The target is the RNase III domain of Ribonuclease 3 from Azorhizobium caulinodans: FAALEARLGHSFADRSHLVLALTHISSVKGQAVRVRSYQRLEFLGDHVLGSVVSHMLYAAFPKAEEGELSRRLAELVREEACAEVAQDMGLGPYLRLGPGEAQSGARQRRAILADVAEAVVAAVYLDGG

The starting binder is a nanobody (VHH): QLQLVESGGGLVQAGGSMRLSCAASGSAFLKVDGWHRQAPGKQRELVAAIVRHGLNYDDSVKGRFTISRDNTKNTVYLQMNSLKVEDTAVYYCARTYFTIFGSETYWGQGTQVTVSS

Predicted starting complex, target first:
Amino acid sequence: FAALEARLGHSFADRSHLVLALTHISSVKGQAVRVRSYQRLEFLGDHVLGSVVSHMLYAAFPKAEEGELSRRLAELVREEACAEVAQDMGLGPYLRLGPGEAQSGARQRRAILADVAEAVVAAVYLDGG
Amino acid sequence: QLQLVESGGGLVQAGGSMRLSCAASGSAFLKVDGWHRQAPGKQRELVAAIVRHGLNYDDSVKGRFTISRDNTKNTVYLQMNSLKVEDTAVYYCARTYFTIFGSETYWGQGTQVTVSS
Repeated sequence: FAALEARLGHSFADRSHLVLALTHISSVKGQAVRVRSYQRLEFLGDHVLGSVVSHMLYAAFPKAEEGELSRRLAELVREEACAEVAQDMGLGPYLRLGPGEAQSGARQRRAILADVAEAVVAAVYLDGG
Repeated sequence: QLQLVESGGGLVQAGGSMRLSCAASGSAFLKVDGWHRQAPGKQRELVAAIVRHGLNYDDSVKGRFTISRDNTKNTVYLQMNSLKVEDTAVYYCARTYFTIFGSETYWGQGTQVTVSS
């Protein structure tokens, strides 16, 4: 994970959050599969990402009114943008997938990459970063 | 640790063009890249910023300066056209990292741009 942590700009004190963020539901068997995969982290990460991106926009566009900031926020947190970020960070190779999902090309699927990006944001947040 | 290295500054006549480069080692999930400048006797001011696809420019440079980023080279550029004597300053590249707990800005050492009449 050291190479991934360098790309994230965060070294995990407890990598269990990172491992969970990278765990697709297809790789988990038994009960409570949604709790033992990235779904809850994705939920948290959506809100964390919105907060951090809002701060970025506030700092980068000091003369923009709140309506413009809101529109830019929506663009930056969209599925397509999150998938692009996940691709740039190289998250796909680290995904834990079941065999069928791996064979179907899930490591490159934009919807999955977007979800994982949000889950990783939550993992970093929970680790204190 | 993040290292920012500017290059491309120098002397240029008014009306001329110059491109500044900033090699920014390291990668980060949530960041803003930008160029600032500090003219003699003045405070450092934002010139241009880039947030993924969004661009912001100070009013004094709109239409003349262009900020861009090459992610494959981890390099941020500032293309400066139609330069004026008033653009004379030390130019700094900067990267700000954002977390839920706040932000931290890293600065380059600066490169002098001198515009002569």

The site is a mostly helical surface where the target's nonpolar Val52, Met56, Phe61, Leu76 and Val85 lie alongside charged residues such as Lys63 and Glu84. All three of the nanobody's binding loops, CDR1 to CDR3, reach it.

Numbering is sequential along each chain and follows no antibody scheme. Each design makes one change to the baseline, the best binder so far. All complexes are models, so structures and outcomes alike are computed rather than measured.

## Phe98Leu

Q: What happens when Phe98Leu removes an aromatic ring from CDR3?

A: Computed binding goes down. The binder's Phe98 rests against target His55, Met56 and Ala59. The leucine design cannot be placed reliably, so its contacts are unknown, but a smaller side chain may cover this patch less well. The starting design remains the baseline.

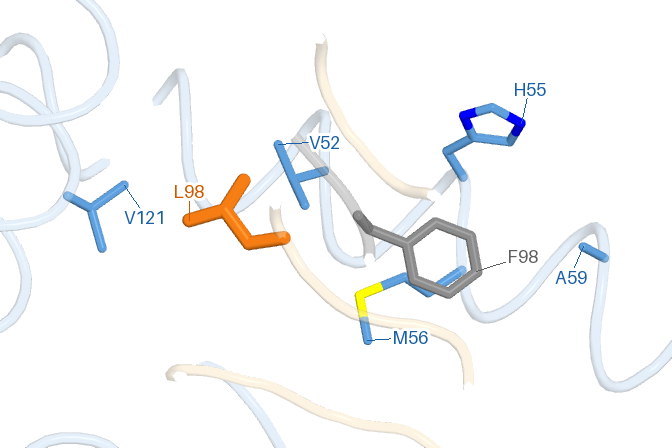
Phe98Leu is shown with the old side chain in gray, the new in orange, and target residues including His55, Met56 and Ala59 in blue. In every panel, a dashed line is a polar contact in that particular model; the text goes by what most predictions agree on, which may be fewer bonds.

## Phe101Met

Q: How does Phe101Met, further along CDR3, fare?

A: It is predicted to be neutral. The phenylalanine touches Gly128 in a target loop, while methionine finds no lasting partner. That contact seems to contribute little in this design. Phe101 stays.

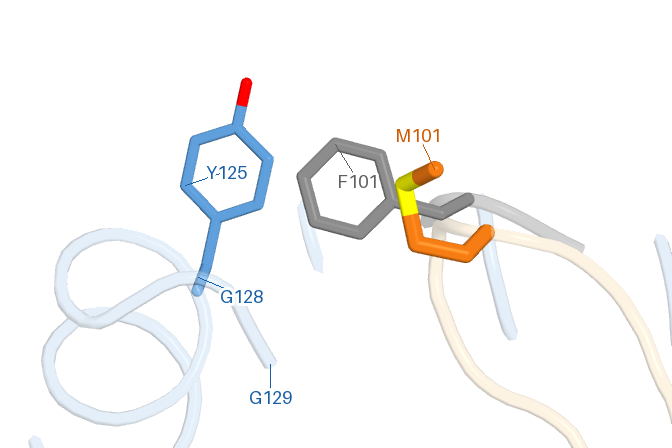
Phe101Met appears with target Tyr125, Gly128 and Gly129.

## Phe98Tyr

Q: What does the added hydroxyl of Phe98Tyr do?

A: Computed binding is about the same. Tyrosine covers target His55, Met56 and Ala59 just as phenylalanine does, which suggests that the shared ring is what matters. Elsewhere, binder Leu30 gains target Val53 and binder Thr99 loses target Gly129. The change is not adopted.

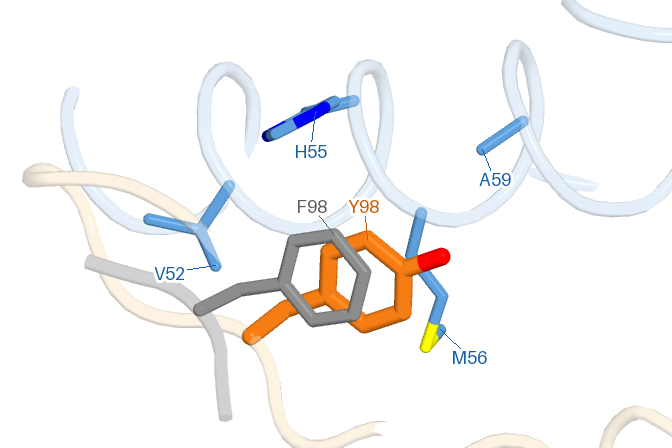
Phe98Tyr is drawn with target Val52, His55, Met56 and Ala59.

## Ile100Pro

Q: What follows when Ile100Pro puts a proline in CDR3?

A: The change is predicted to be beneficial. Isoleucine contacts target Val52 and Tyr125; proline keeps these and adds Val48 and Val124. Its ring restricts the backbone and may hold the loop in a shape that fits this nonpolar patch. Further away, binder Leu46 and Ala49 meet target Pro62 and Ala60, respectively, and binder Asp58 forms a salt bridge with target Lys63. This design becomes the baseline.

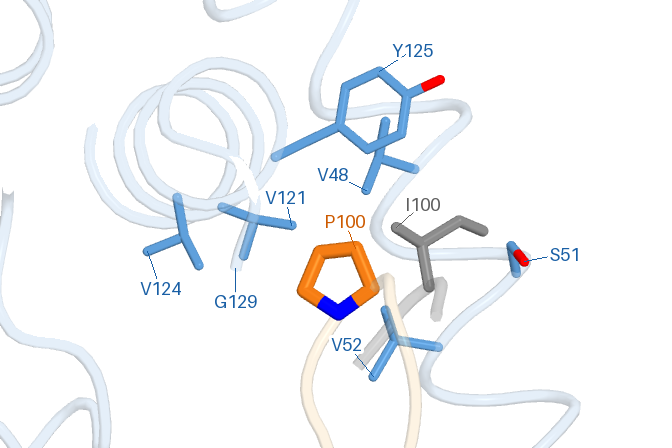
Ile100Pro is shown among target residues including Val48, Val52, Val124 and Tyr125.

## Thr99Gly

Q: What is the effect of Thr99Gly, next to that proline?

A: It is predicted to weaken binding. Threonine only grazes target Gly9, Val52 and Gly129, and glycine just brushes Val52. Binder Ala49 also loses target Ala60. Such light contacts explain little, though glycine's flexibility may loosen the loop. Thr99 is retained.

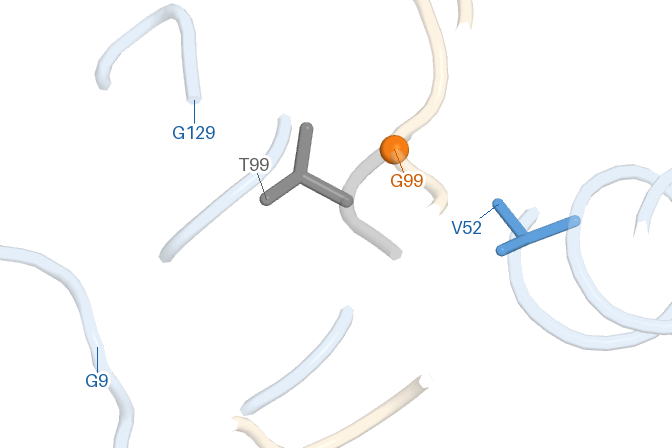
Thr99Gly appears with target Gly9, Val52 and Gly129.

## Leu30Asp

Q: How does the design respond to Leu30Asp in CDR1?

A: Computed binding goes down sharply. Leucine lies against the target's hydrophobic Leu49, Val52 and Met56. No dependable binding arrangement emerges for aspartate, probably because its charge would have to shed water without finding a polar partner there. The baseline keeps Leu30.

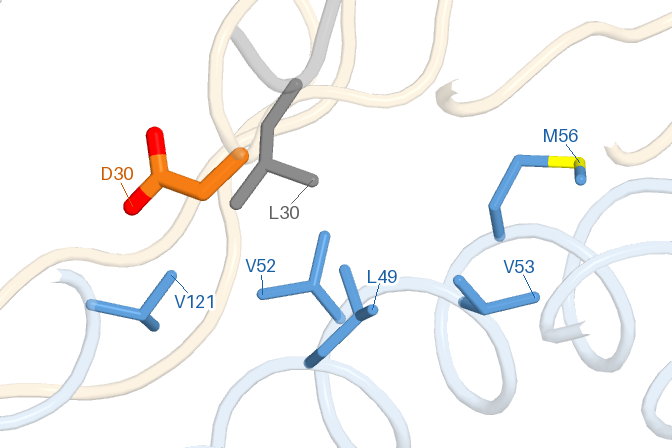
Leu30Asp is drawn with target residues including Leu49, Val52 and Met56.

## Phe98Trp

Q: What comes of enlarging the CDR3 ring with Phe98Trp?

A: The design is a much poorer predicted binder. Phenylalanine sits on target His55, Met56 and Ala59, whereas the tryptophan model is too uncertain to read. Since tyrosine is tolerated, the fused rings may simply be too broad. Phe98 stays.

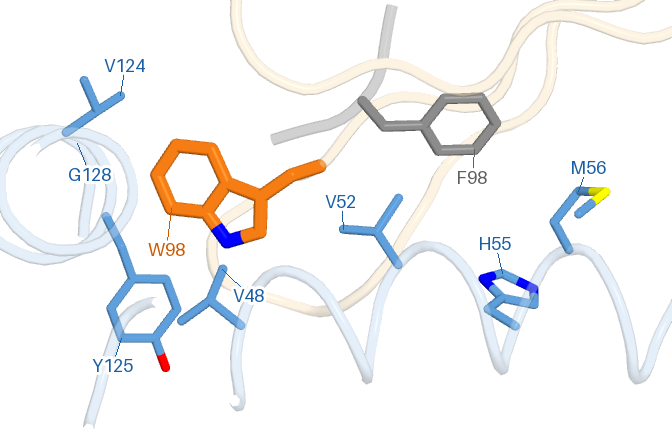
Phe98Trp is shown with target residues including Val52, His55, Met56 and Tyr125.

## Val51Ile

Q: What does one extra carbon do in CDR2, with Val51Ile?

A: The change is predicted to be strongly deleterious. Valine contacts target Phe61, and isoleucine reaches Met56, Ala60 and Leu76 as well. However, binder Val32 loses target Ala60, and binder Pro100 and Phe101 lose target Val48 and Gly128, respectively. The added bulk may lever the other loops out of place, so the local gain comes at a wider cost. Val51 is retained.

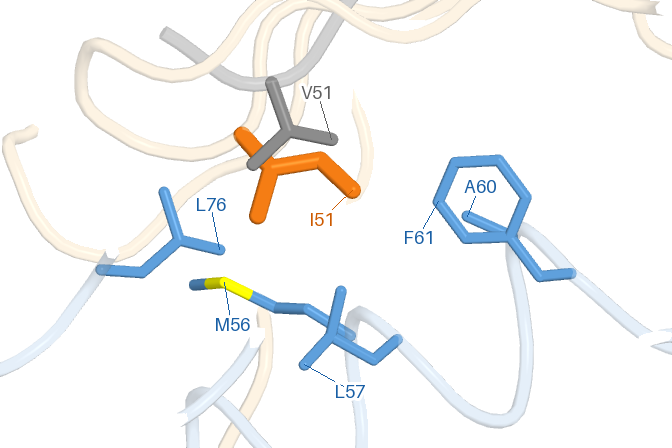
Val51Ile appears with target Met56, Leu57, Ala60, Phe61 and Leu76.

## Pro100Asn

Q: How does Pro100Asn, which brings an amide into CDR3, compare with the baseline?

A: It is a poorer predicted binder. Of proline's target partners, Val48, Val52, Val124 and Tyr125, asparagine keeps only Tyr125. The salt bridge from binder Asp58 to target Lys63 also disappears. A polar, less constrained residue appears less suited to this valine-rich patch, and Pro100 stays.

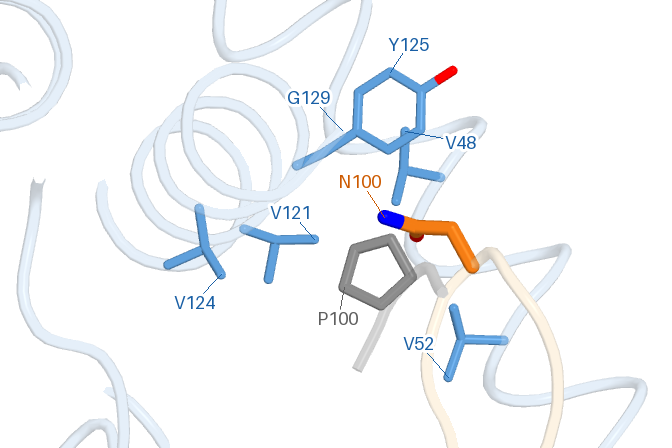
Pro100Asn is drawn among target residues including Val48, Val52, Val124 and Tyr125.

## Phe98Ile

Q: What happens with Phe98Ile, whose side chain branches close to the backbone?

A: It is predicted to weaken binding greatly. The model gives no trustworthy picture of what replaces the ring's contacts with target His55, Met56 and Ala59. Taken together, the changes here suggest a need for a flat, six-membered ring, as hydrophobicity alone does not suffice. The baseline is unchanged.

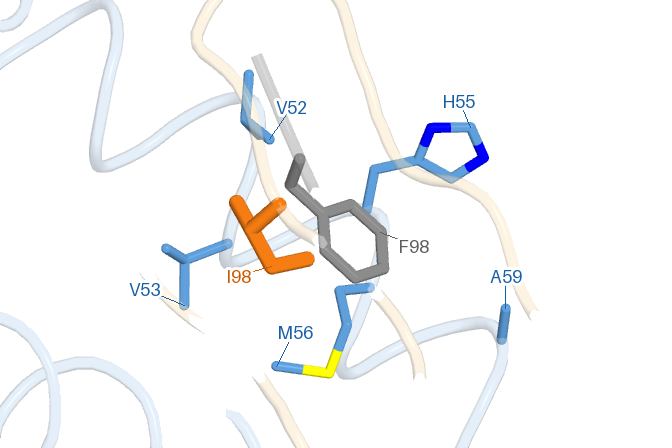
Phe98Ile is shown with target Val52, Val53, His55, Met56 and Ala59.

## Gly54Asp

Q: What results when Gly54Asp adds a negative charge to CDR2?

A: Computed binding goes up. Glycine only skims target Phe61 and Arg72, whereas aspartate leans on Phe61 and forms a salt bridge with Arg72. The charge pairing plausibly accounts for the gain, even though binder Val51 loses its own contact with target Phe61. Asp54 joins Pro100 in the baseline.

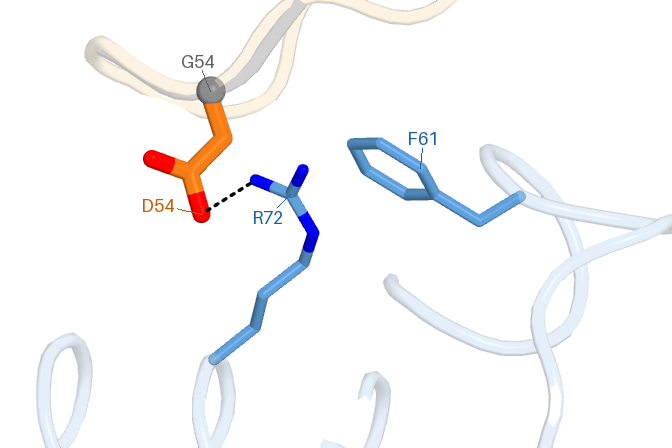
Gly54Asp appears with target Phe61 and Arg72.

## Arg52Met

Q: What does removing a CDR2 charge with Arg52Met do?

A: It is predicted to be neutral. Arginine lies along target Leu76, Ala81 and Val85 and hydrogen-bonds to the Ala81 backbone. Methionine gives up that bond and contacts target Val53, Leu76 and Ala81, while binder Val51 gains target Met56, Leu57 and Phe61. New nonpolar packing may offset the polar loss. Arg52 stays.

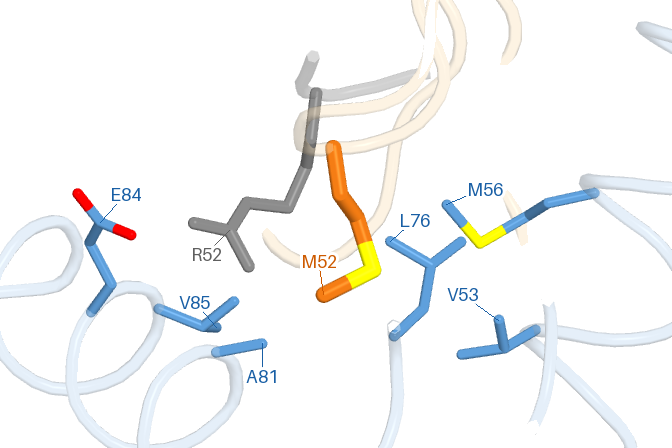
Arg52Met is drawn with target residues including Val53, Leu76, Ala81 and Val85.

## Ser27Glu

Q: How does Ser27Glu in CDR1 fare?

A: Computed binding is essentially unchanged. Serine and glutamate both make only glancing contact with target Ala6 and Arg7. No salt bridge forms in the model, so a nearby opposite charge is apparently not enough. Ser27 is retained.

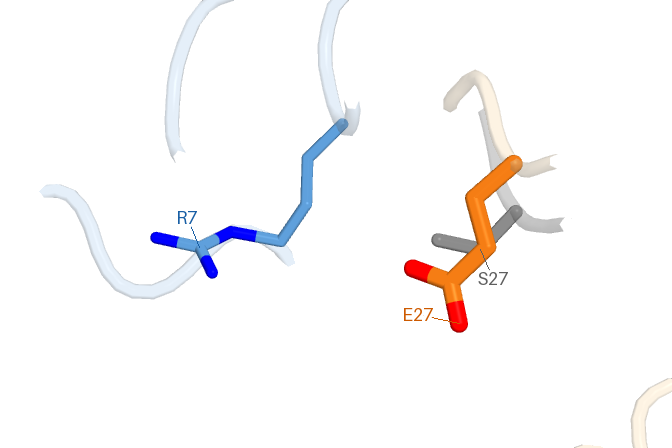
Ser27Glu is shown with target Arg7.

## Phe29Val

Q: What follows when Phe29Val shrinks a CDR1 side chain?

A: It is predicted to strengthen binding greatly. Phenylalanine contacts target Leu8, Val85 and Met89, while valine rests on Arg7, Asp88 and Met89. The main-chain hydrogen bond to target Arg7 persists.

Binder Leu30 now reaches target Met89, and binder Val51 reaches target Met56. Binder Arg52 trades its hydrogen bond to the target's Ala81 backbone for a salt bridge with target Asp88. The smaller residue may let both CDR1 and CDR2 settle more favorably. This design becomes the baseline.

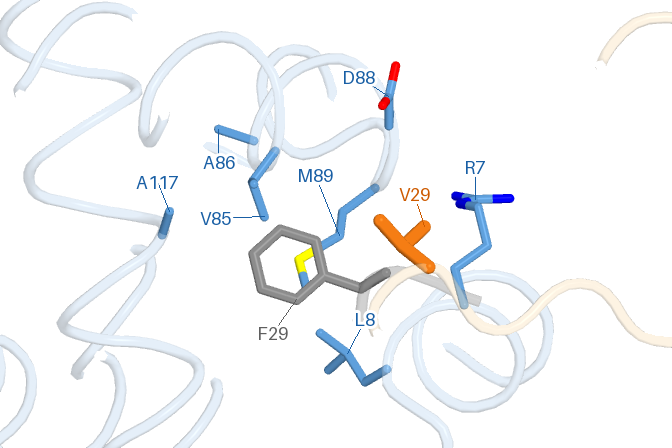
Phe29Val appears with target residues including Arg7, Leu8, Val85, Asp88 and Met89.

## Asn56Leu

Q: What is the effect of Asn56Leu, a CDR2 change that roughly preserves size?

A: It is predicted to be deleterious. Both side chains touch target Phe61, but leucine cannot make asparagine's hydrogen bond to the backbone of target Ala60. Binder Ala49 loses contact with that alanine too. The missing bond is the likely cost, and Asn56 stays.

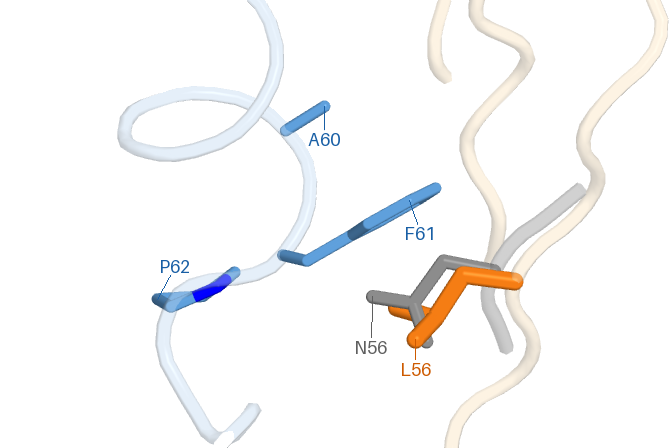
Asn56Leu is drawn with target Ala60, Phe61 and Pro62.

## Asp54Tyr

Q: What happens when Asp54Tyr puts an aromatic ring in CDR2?

A: Computed binding goes down steeply. Aspartate touches target Phe61 and pairs with Arg72. Tyrosine contacts target Phe61, Arg72 and Leu76 and hydrogen-bonds to Glu75, but the salt bridge is gone. Although binder Leu30, Val51 and His53 gain contacts, binder Val29 loses target Arg7 and Asp88, including its main-chain hydrogen bond. The lost charge and the disturbance to CDR1 probably outweigh the gains. Asp54 is retained.

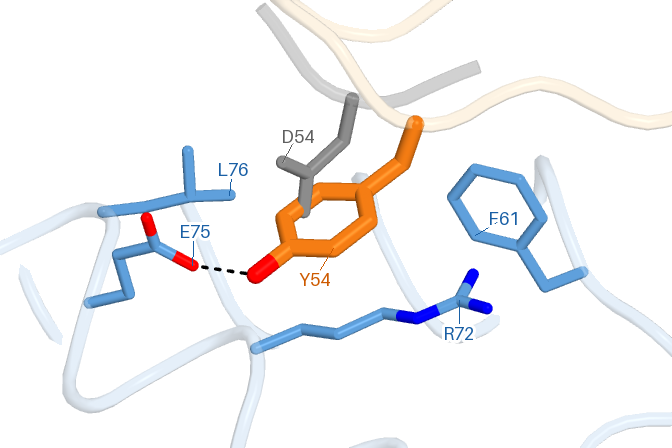
Asp54Tyr is shown with target Phe61, Arg72, Glu75 and Leu76.

## Val51Tyr

Q: How does the design respond to Val51Tyr in the same loop?

A: It is a far poorer predicted binder. Valine contacts target Met56, and tyrosine adds Leu76. Binder Arg52 loses that same leucine and instead lies against target Glu84. As with isoleucine, a larger residue here seems to displace other parts of the binder. Val51 stays.

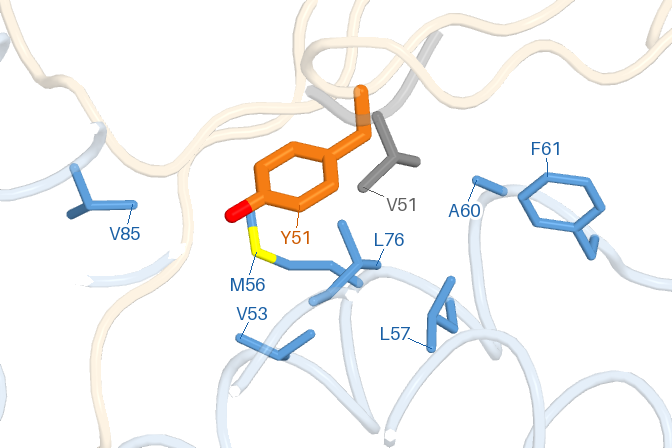
Val51Tyr appears with target residues including Met56, Phe61 and Leu76.

## Lys31Tyr

Q: What does Lys31Tyr do in CDR1?

A: It is predicted to weaken binding. Neither side chain does more than brush target Met56, so direct contacts do not explain the result. Neighboring binder Leu30 loses its packing against that methionine, which points to an indirect effect on the loop. The baseline keeps Lys31.

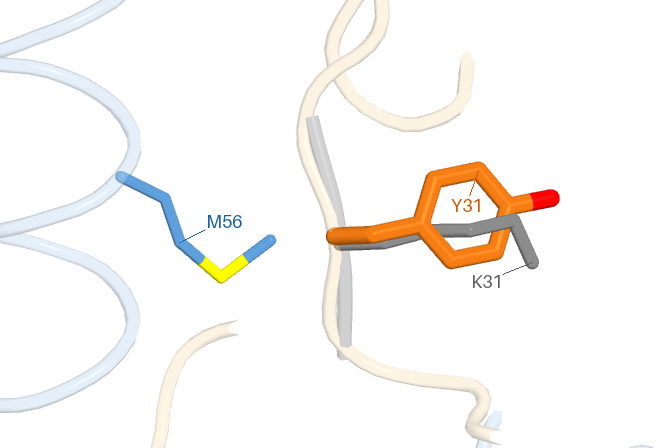
Lys31Tyr is drawn with target Met56.

## The resulting design

The best design carries Phe29Val+Gly54Asp+Ile100Pro and is a far better predicted binder than the start, with a confidently modeled interface.

Its sequence is: QLQLVESGGGLVQAGGSMRLSCAASGSAVLKVDGWHRQAPGKQRELVAAIVRHDLNYDDSVKGRFTISRDNTKNTVYLQMNSLKVEDTAVYYCARTYFTPFGSETYWGQGTQVTVSS

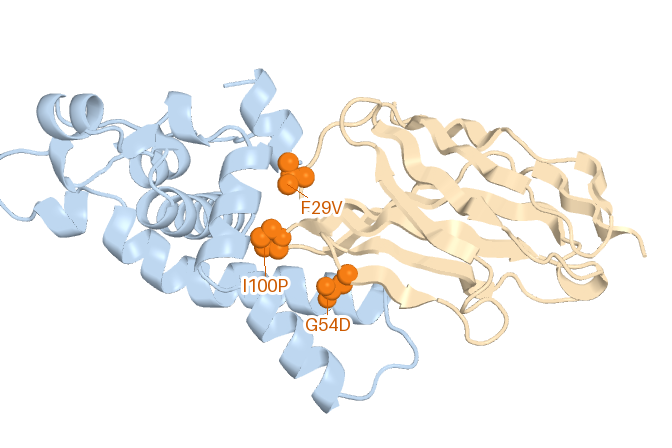
The whole final complex shows the target in pale blue and the binder in pale orange, with the side chains of Phe29Val+Gly54Asp+Ile100Pro as orange spheres.

## What this target wants

Q: What do the predictions favor in a binder?

A: In CDR3, they favor phenylalanine or tyrosine at position 98, over target His55, Met56 and Ala59, and proline at 100, against target Val48, Val52, Val124 and Tyr125. In CDR1, they favor a compact valine at 29 and a hydrophobic leucine at 30, near target Met89. In CDR2, they favor a small valine at 51, aspartate at 54 to pair with target Arg72, and asparagine at 56 to bond with the target's Ala60 backbone. Binder positions 27, 52 and 101 each tolerate the one change tried.

The predictions argue against extra bulk at binder position 51, aspartate at 30, tyrosine at 31 or 54, leucine at 56, aliphatic or fused-ring side chains at 98, glycine at 99 and asparagine at 100. Added contacts at one position appear to help only when the rest of the interface stays well seated.